The binder covers two neighbouring patches on its target, a lasso peptide biosynthesis PqqD family chaperone from an unclassified Alteromonas. One is a largely hydrophobic face built from helices. The other is a set of strands and loops dotted with acidic side chains.

Target sequence: MQAPIGKTSLITKNQDIVDASIDGETVMMSLENGEYYGLDPIASMIWDSLHTPLTVDGLIDTLMSEYEVSPETCLKDVLAFLESLRQHNLISVEA

The starting antibody Fv, heavy chain (HC) then light chain (LC): VH: QVQLQQSGAELARPGASVKLSCKATGYTSDFYSIQWVKQRPGQGMEWIGAISTLFGTARYTQKFKGKATLTADKSSSTAFMQLRSLASEDSAVYYCARFDLLFPRPGTFYWGQGTTLTVSS VL: QAVVTQESALTTSPGETVTLTCRSSTGAIREFQFLNWVQEKPDHLFTGLIGGTKYRSPGVPARFSGSLIGDKAALTITGAQTEDEAIYFCALSINGGWVFGGGTKLTVL

A model of the two together, with the target as the first chain:
């Protein structure tokens, strides 16, 4: 099984993803499986922040500068969302 | 296979508040947004706003700021819209619509059956 | 103050191809813009048909297709059927919010 994603994990977008952002929402396509995915504005912000590899802590810092959210909620939701991205093969995680 | 079940019809007096609910059953993603839409007889559809499961953040059309408050309870897969200071123009059918993040075929909504609100003087 | 404009009504016949259009007052509708084509049938039956400009929802018949025509989005029904008689709404994501058109009543005679 894959290791849990933690605060110091380095997150990288996988190479086979084509995406477009319009008005704060994102459509993504995996070239590997041909599936399309949509993201709402907050999820799009998470995805766009990963245009360069970023640790979870770095991502949280970025998101807390943009949203009124407690550090505890931000960490919990981000970790769960990143795990979902990993399960869809959209990101890679380095411990 | 997501099904949205909305709360039953409401009858209210001017000045009161009501809270409408929208419960998802069947397959449930952990990441979604719930849109709320107003439809009055002979009129089109008005988007009220949406709430995301990420951070519980709501956003609203300007017309409905101060009128509507959106909340969600992830543990019960239920979203809520509270309408305050009810007036006759608030009489309408209110729909919830669910947009699942990270699902194939982006941008598609799953619709609830609507809740009829009648505000009588 | 964005406005989404649709034909108010169209009439077609079984087997014919009909195209409904959707125009935004804010400019040309772009590929992959968040746009929904929604069918309203009697008894408040709302069905999402197309997400984005062209992505058919699971279970939607192949006769429904979405595209861009010039500055507008289009919903084309190739080989219309009597059960396609409905109201069709276009909803467009603009500045993080959704704006609905007035709906097109499609009659199939």
């Amino acid at each position: 099984m894959q290791a849990p994603i933690g605060k110091t994990s380095l997150i990288t977008k996988n190479q086979d993803i084509v995406d477009a952002s319009i008005d704060g929402e994102t459509v993504m396509m995996s070239l590997e499986n041909g599936e399309y995915y949509g993201l709402d504005p907050i999820a799009s912000m998470i995805w766009d922040s990963l245009h360069t590899p970023l640790t979870v802590d770095g991502l949280i810092d970025t998101l807390m500068s943009e949203y009124e959210v407690s550090p505890e909620t931000c960490l919990k939701d981000v970790l769960a969302f990143l795990e979902s991205l990993r399960q869809h093969n959209l990101i890679s995680v380095e411990a | 296979q997501v099904q949205l079940q909305q709360s039953g019809a409401e009858l209210a007096r001017p000045g009161a508040s009501v809270k409408l609910s929208c419960k998802a059953t069947g397959y449930t993603s952990d990441f979604y947004s719930i849109q709320w839409v107003k439809q009055r007889p002979g009129q089109g559809m008005e988007w009220i706003g949406a709430i995301s499961t990420l951070f519980g953040t709501a956003r609203y059309t300007q017309k409905f700021k101060g009128k509507a408050t959106l909340t969600a309870d992830k543990s019960s897969s239920t979203a809520f819209m509270q309408l305050r200071s009810l007036a006759s123009e608030d009489s309408a059918v209110y729909y919830c619509a669910r947009f699942d993040l990270l699902f194939p075929r982006p941008g598609t909504f799953y619709w609830g059956q609507g809740t009829t609100l009648t505000v009588s003087s | 103050q964005a406005v989404v404009t649709q034909e108010s009504a169209l009439t077609t016949s079984p087997g014919e191809t009909v195209t409904l259009t959707c125009r935004s007052s804010t400019g040309a509708i772009r590929e992959f813009q968040f746009l929904n084509w929604v069918q309203e049938k009697p008894d408040h039956l709302f069905t999402g048909l197309i997400g984005g400009t062209k992505y058919r929802s699971p279970g939607v018949p192949a006769r429904f297709s979405g595209s861009l025509i010039g500055d507008k989005a289009a919903l084309t029904i190739t080989g219309a059927q009597t059960e396609d008689e409905a109201i069709y709404f276009c909803a467009l994501s603009i500045n993080g919010g959704w704006v609905f058109g007035g709906g097109t009543k499609l009659t199939v005679l």

Every structure and binding verdict here comes from computation, with no experiment behind it. Numbering runs sequentially along each chain. Antibody residues carry an HC or LC label, and unlabelled residues are the target's.

At the start, HC L54 and HC F55 of CDR-H2 rest on the helical face around I42. CDR-H3 follows the target from Y36 to D40, while the light chain covers I22, E25 and V27. Each candidate is compared with the parent sequence, meaning the best design so far.

If HC F31L/F103W/P104S and LC F34I are made, the binder is predicted to bind better. HC W103 settles against Y36, Y37 and G38, which the phenylalanine only grazed, and forms a backbone hydrogen bond with G38. HC S104 meets Y37, and LC T26 gains a hydrogen bond to D23. HC L31 keeps only F81, while LC I34 loses G38. Closer pairing with the strand may help, though no mutation is isolated. This becomes the parent sequence.

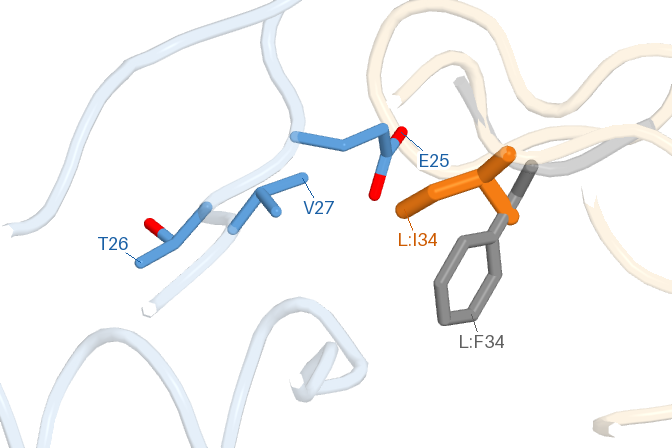
LC F34I beside E25, T26 and V27, with the old binder overlaid on the new pose, the old side chain gray, the new one orange and target residues blue. The close-ups each come from a single predicted structure, whose polar contacts are dashed; the text counts only contacts that most of the models share.

With HC S52L and LC T26H installed, the model expects a far inferior binder and finds no reliable pose. In the parent sequence, HC S52 sits at the edge of D40 and I42, and LC T26 hydrogen-bonds to D23. Both mutations remove a small hydroxyl side chain from beside an aspartate, and either could be responsible.

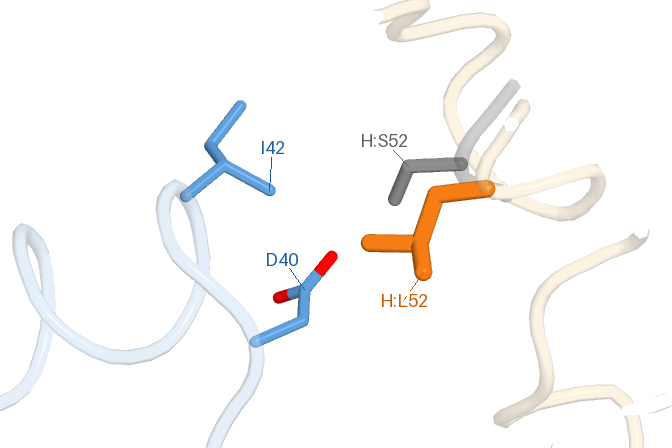
HC S52L overlaid on the parent pose, near D40 and I42.

The binder bearing HC S52A/R59A is predicted to engage the target far less tightly than the parent sequence. HC A52 only brushes D40, and HC A59 cannot reach P41 as the arginine did. HC L54 also loses I46, and HC L102 loses Y37, suggesting that the trimmed side chains help seat the loops.

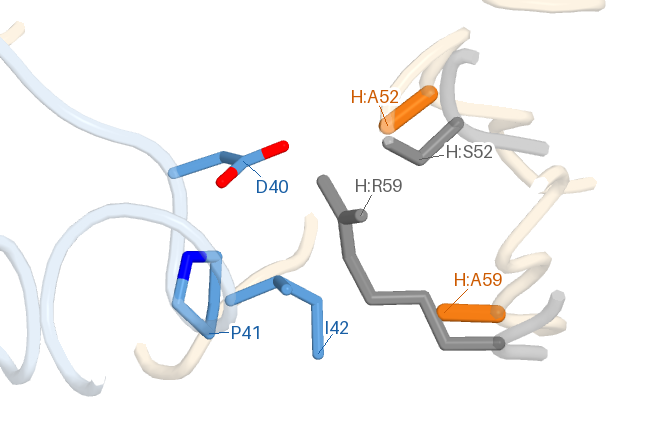
HC S52A/R59A near D40, P41 and I42.

If HC T57V/L101V is introduced, predicted binding improves. Valine resembles threonine in shape but has a methyl for its hydroxyl, and HC V57 now touches Y67 as well as I42, a plausible fit for this hydrophobic face. HC V101 keeps the leucine's packing and backbone hydrogen bond with D40. HC F55 gains I46, while HC L102 loses H88. Both mutations carry forward.

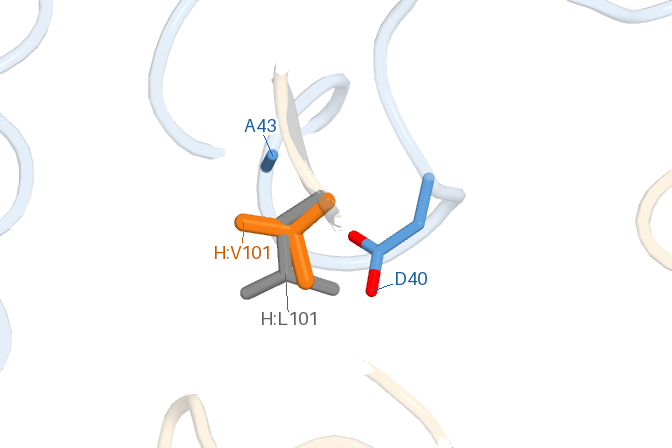
HC L101V beside D40 and A43.

With HC A58P and LC R30T/S93Y/I94Y installed, the prediction is a far inferior binder. LC Y93 rests on E25 without the serine's hydrogen bond, and LC Y94 only grazes D23, which the isoleucine lay against. LC T26 and LC Q33 also lose their hydrogen bonds to D23. Neither HC P58 nor LC T30 holds a target contact. The tyrosines may be too bulky for this polar network.

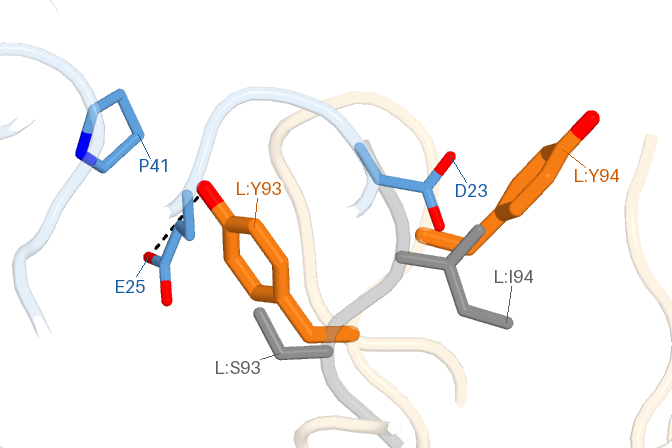
LC S93Y/I94Y with D23, E25 and P41.

The binder bearing HC L102H and LC T26V is expected to bind far less tightly, and has no dependable pose. HC L102 nestles among Y37, L39 and S84, where strand meets helix and a more polar histidine may fit poorly. Valine at LC 26, meanwhile, cannot reproduce the threonine's hydrogen bond to D23.

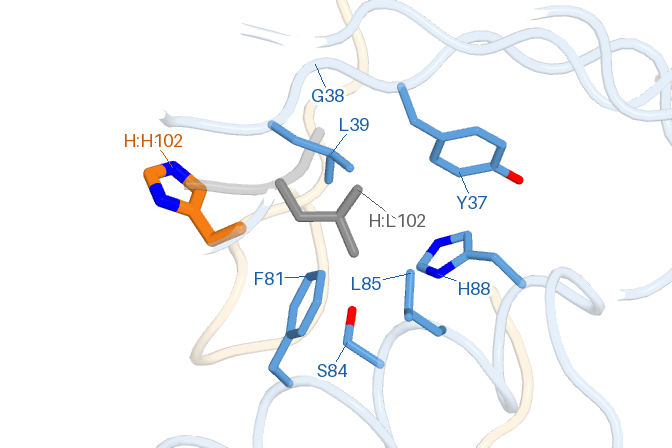
HC L102H among Y37, L39, F81, S84, L85 and H88.

If HC T53N/L54Q/L102Q and LC I94N are made, predicted binding is far worse, with no trustworthy pose. HC T53 only skims D77, but HC L54 lies on I42, A43, I46, D77 and F81, HC L102 on Y37, L39 and S84, and LC I94 on D23. Putting amides in place of the leucines probably sacrifices hydrophobic burial.

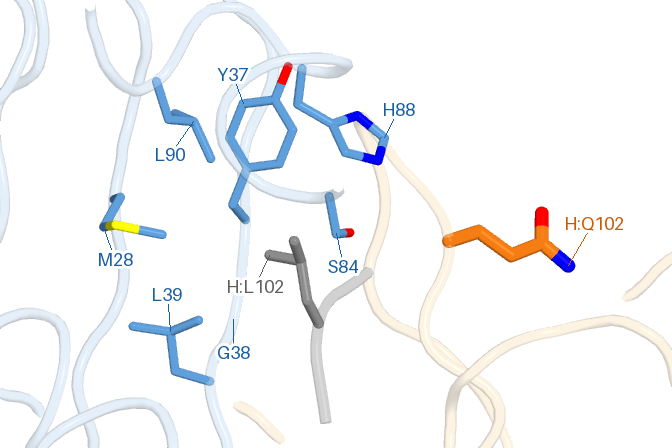
HC L102Q overlaid on the parent pose, near Y37, L39, S84 and H88.

With HC S52V and LC F32L installed, the binder is modelled as far inferior. HC V52 presses against D40, where the serine makes a hydrogen bond in this parent sequence. LC L32 keeps Y36 and adds V27, so the contacts point more toward the lost hydroxyl. Leucine, alanine and valine at HC 52 have all accompanied large drops, though always with another mutation.

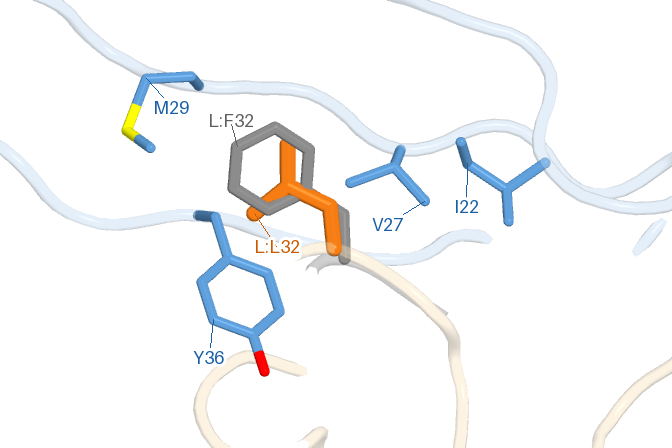
LC F32L near I22, V27, M29 and Y36.

The binder bearing LC R30K/G96I is predicted to engage less tightly than the parent sequence. LC K30 loses the arginine's faint contact with S21 and I22, and LC I96 loses the glycine's backbone hydrogen bond to E25. LC T26, LC S93 and LC I94 also give up contacts with D23 or E25. Glycine may permit a loop shape that isoleucine resists.

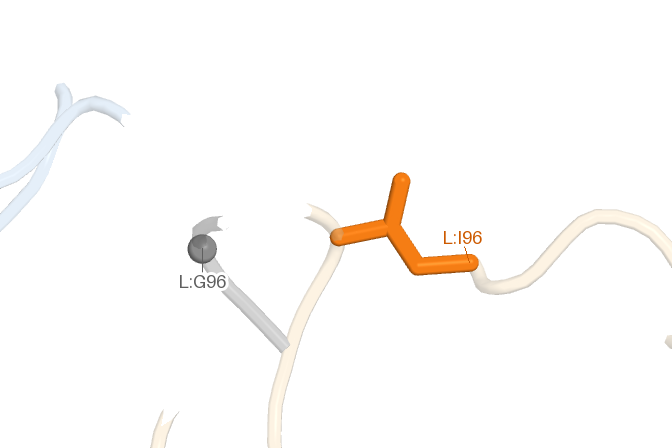
LC G96I with the old binder overlaid on the new pose and no target residue close enough to draw.

If HC V101T and LC R30Y are made, the binder is expected to bind worse. HC T101 keeps the valine's contacts with D40 and even adds a hydrogen bond, while LC Y30 loses the arginine's light touch on S21 and I22. The contacts do not clearly explain the drop, and an extra hydrogen bond evidently does not guarantee a better prediction.

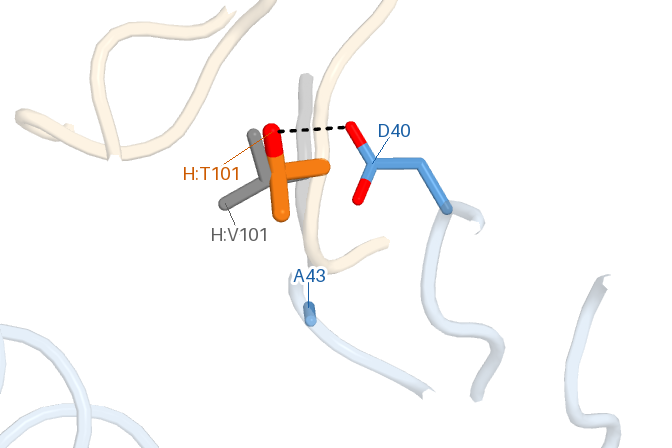
HC V101T beside D40 and A43.

With HC P106G and LC I34F installed, the model predicts a superior binder. The restored LC F34 keeps E25 and V27 and regains G38, where a flat ring can lie close to the backbone. HC 106 has no lasting target contact as either proline or glycine, so any contribution is probably through loop flexibility. The pair joins the parent sequence.

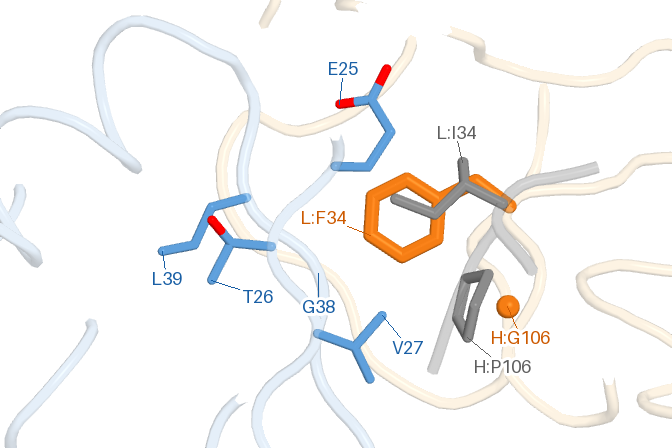
LC I34F and HC P106G near E25, V27, G38 and L39.

The binder bearing HC L54K and LC F34V is predicted to bind far less tightly, and no convincing pose emerges. Lysine puts a charge where HC L54 covers I42, A43 and I46, and nearby D77 apparently does not compensate. Valine also offers less surface than LC F34 presents to E25, V27 and G38.

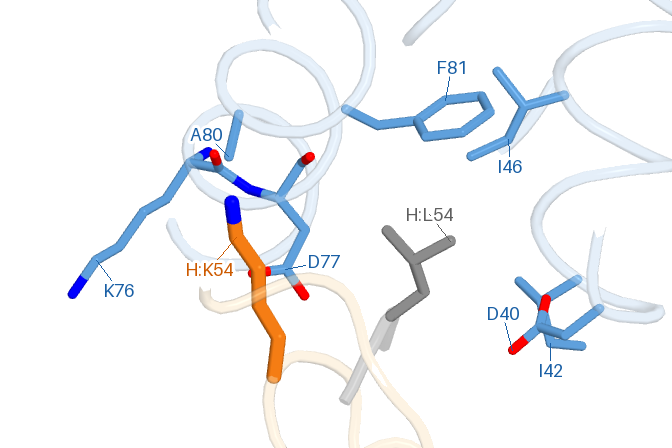
HC L54K overlaid on the parent pose, near D40, I42, I46, D77 and F81.

If LC Y55R/S93N is introduced, predicted binding gets worse. LC R55 trades the tyrosine's contact with Y36 for a salt bridge to E35, and LC N93 only skims E25, without the serine's hydrogen bond. The light chain also loses contacts with I22, D23 and V27. The salt bridge and new CDR-H3 contacts with Y36 and D40 seem insufficient to make up for this.

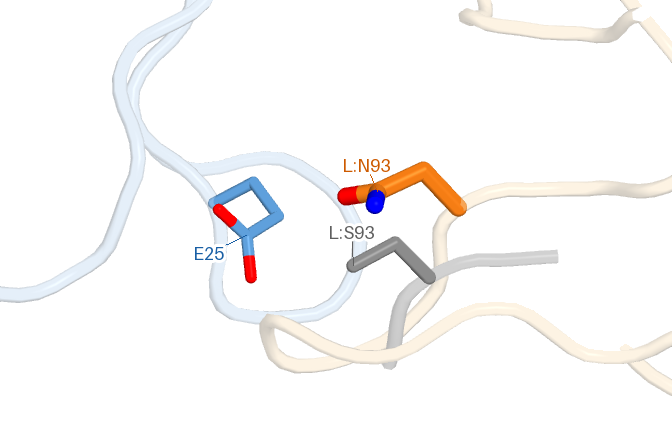
LC S93N beside E25.

With LC I94T/G97Q installed, the binder is expected to be roughly equivalent. LC T94 still rests on D23 and adds a backbone hydrogen bond to E25, while LC Q97 only brushes E25, as the glycine did. These positions appear to have some latitude, and the parent sequence stays.

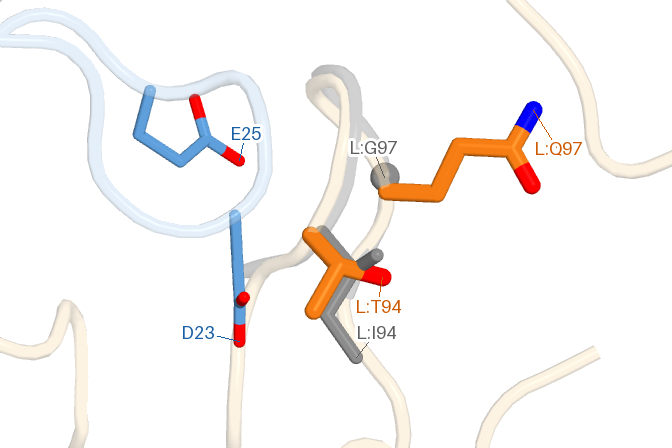
LC I94T/G97Q near D23 and E25.

The binder bearing HC L54E and LC R30D is predicted to engage far less tightly and lacks a credible pose. Glutamate replaces a leucine lying on hydrophobic residues and D77, while aspartate replaces an arginine resting on I22. Both add negative charge facing an already acidic target. With glutamine and lysine also appearing in much weaker candidates, HC 54 probably needs to stay nonpolar.

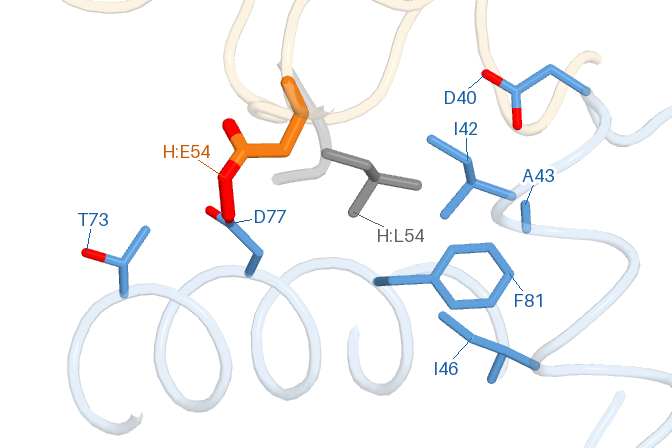
HC L54E near D40, I42, A43, I46, D77 and F81.

If HC W103F/S104K is made, the binder is expected to bind about equally well. HC F103 matches the tryptophan's packing on G38 and L39 and its backbone hydrogen bond, so either ring seems to serve. HC K104 keeps Y37 and adds E35. HC R105 gains a salt bridge to E35 and a backbone bond with Y36, while LC F32 loses V27. The parent sequence is retained.

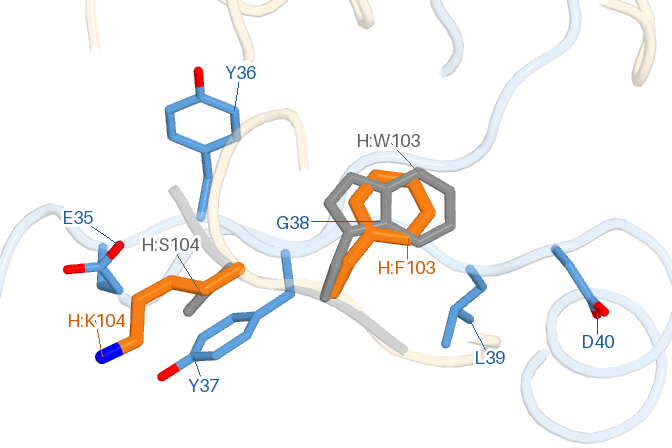
HC W103F/S104K along the target from E35 to D40.

The best design overall carries HC F31L/T57V/L101V/F103W/P104S/P106G, with the light chain back at its starting sequence. It is predicted to bind far better than the starting antibody, with a confidently modelled interface.

Final sequence: VH: QVQLQQSGAELARPGASVKLSCKATGYTSDLYSIQWVKQRPGQGMEWIGAISTLFGVARYTQKFKGKATLTADKSSSTAFMQLRSLASEDSAVYYCARFDVLWSRGGTFYWGQGTTLTVSS VL: QAVVTQESALTTSPGETVTLTCRSSTGAIREFQFLNWVQEKPDHLFTGLIGGTKYRSPGVPARFSGSLIGDKAALTITGAQTEDEAIYFCALSINGGWVFGGGTKLTVL

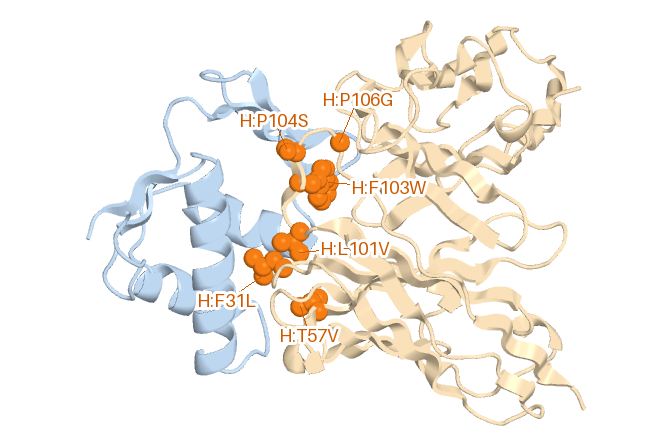
The whole final complex, with the target pale blue, the binder pale orange and side chains that differ from the start as orange spheres.

Because the mutations came in groups, the lessons for single positions are inferences. On the helical face, the predictions favor hydrophobic side chains: HC L54 on I42, A43 and I46, HC F55 reaching L63, Y67 and V78, and HC V57 beside Y67. At the rim, they keep HC S52 bonded to D40, HC R59 on P41 and HC K74 paired with D77. In CDR-H3, they favor backbone pairing with G38 and D40 through an aromatic HC 103 and a nonpolar HC 101, with HC L102 tucked between strand and helix.

For the light chain, the predictions favor aromatic rings at LC 32, 34 and 55 over V27, Y36 and G38, and arginine at LC 30. The acidic D23 and E25 suit small partners: the hydroxyls of LC T26 and LC S93, and the backbone of LC G96. They disfavor polar or charged residues at HC 54 and HC 102, loss of the hydroxyl at HC 52 or LC 26, and larger side chains at LC 93 and LC 96.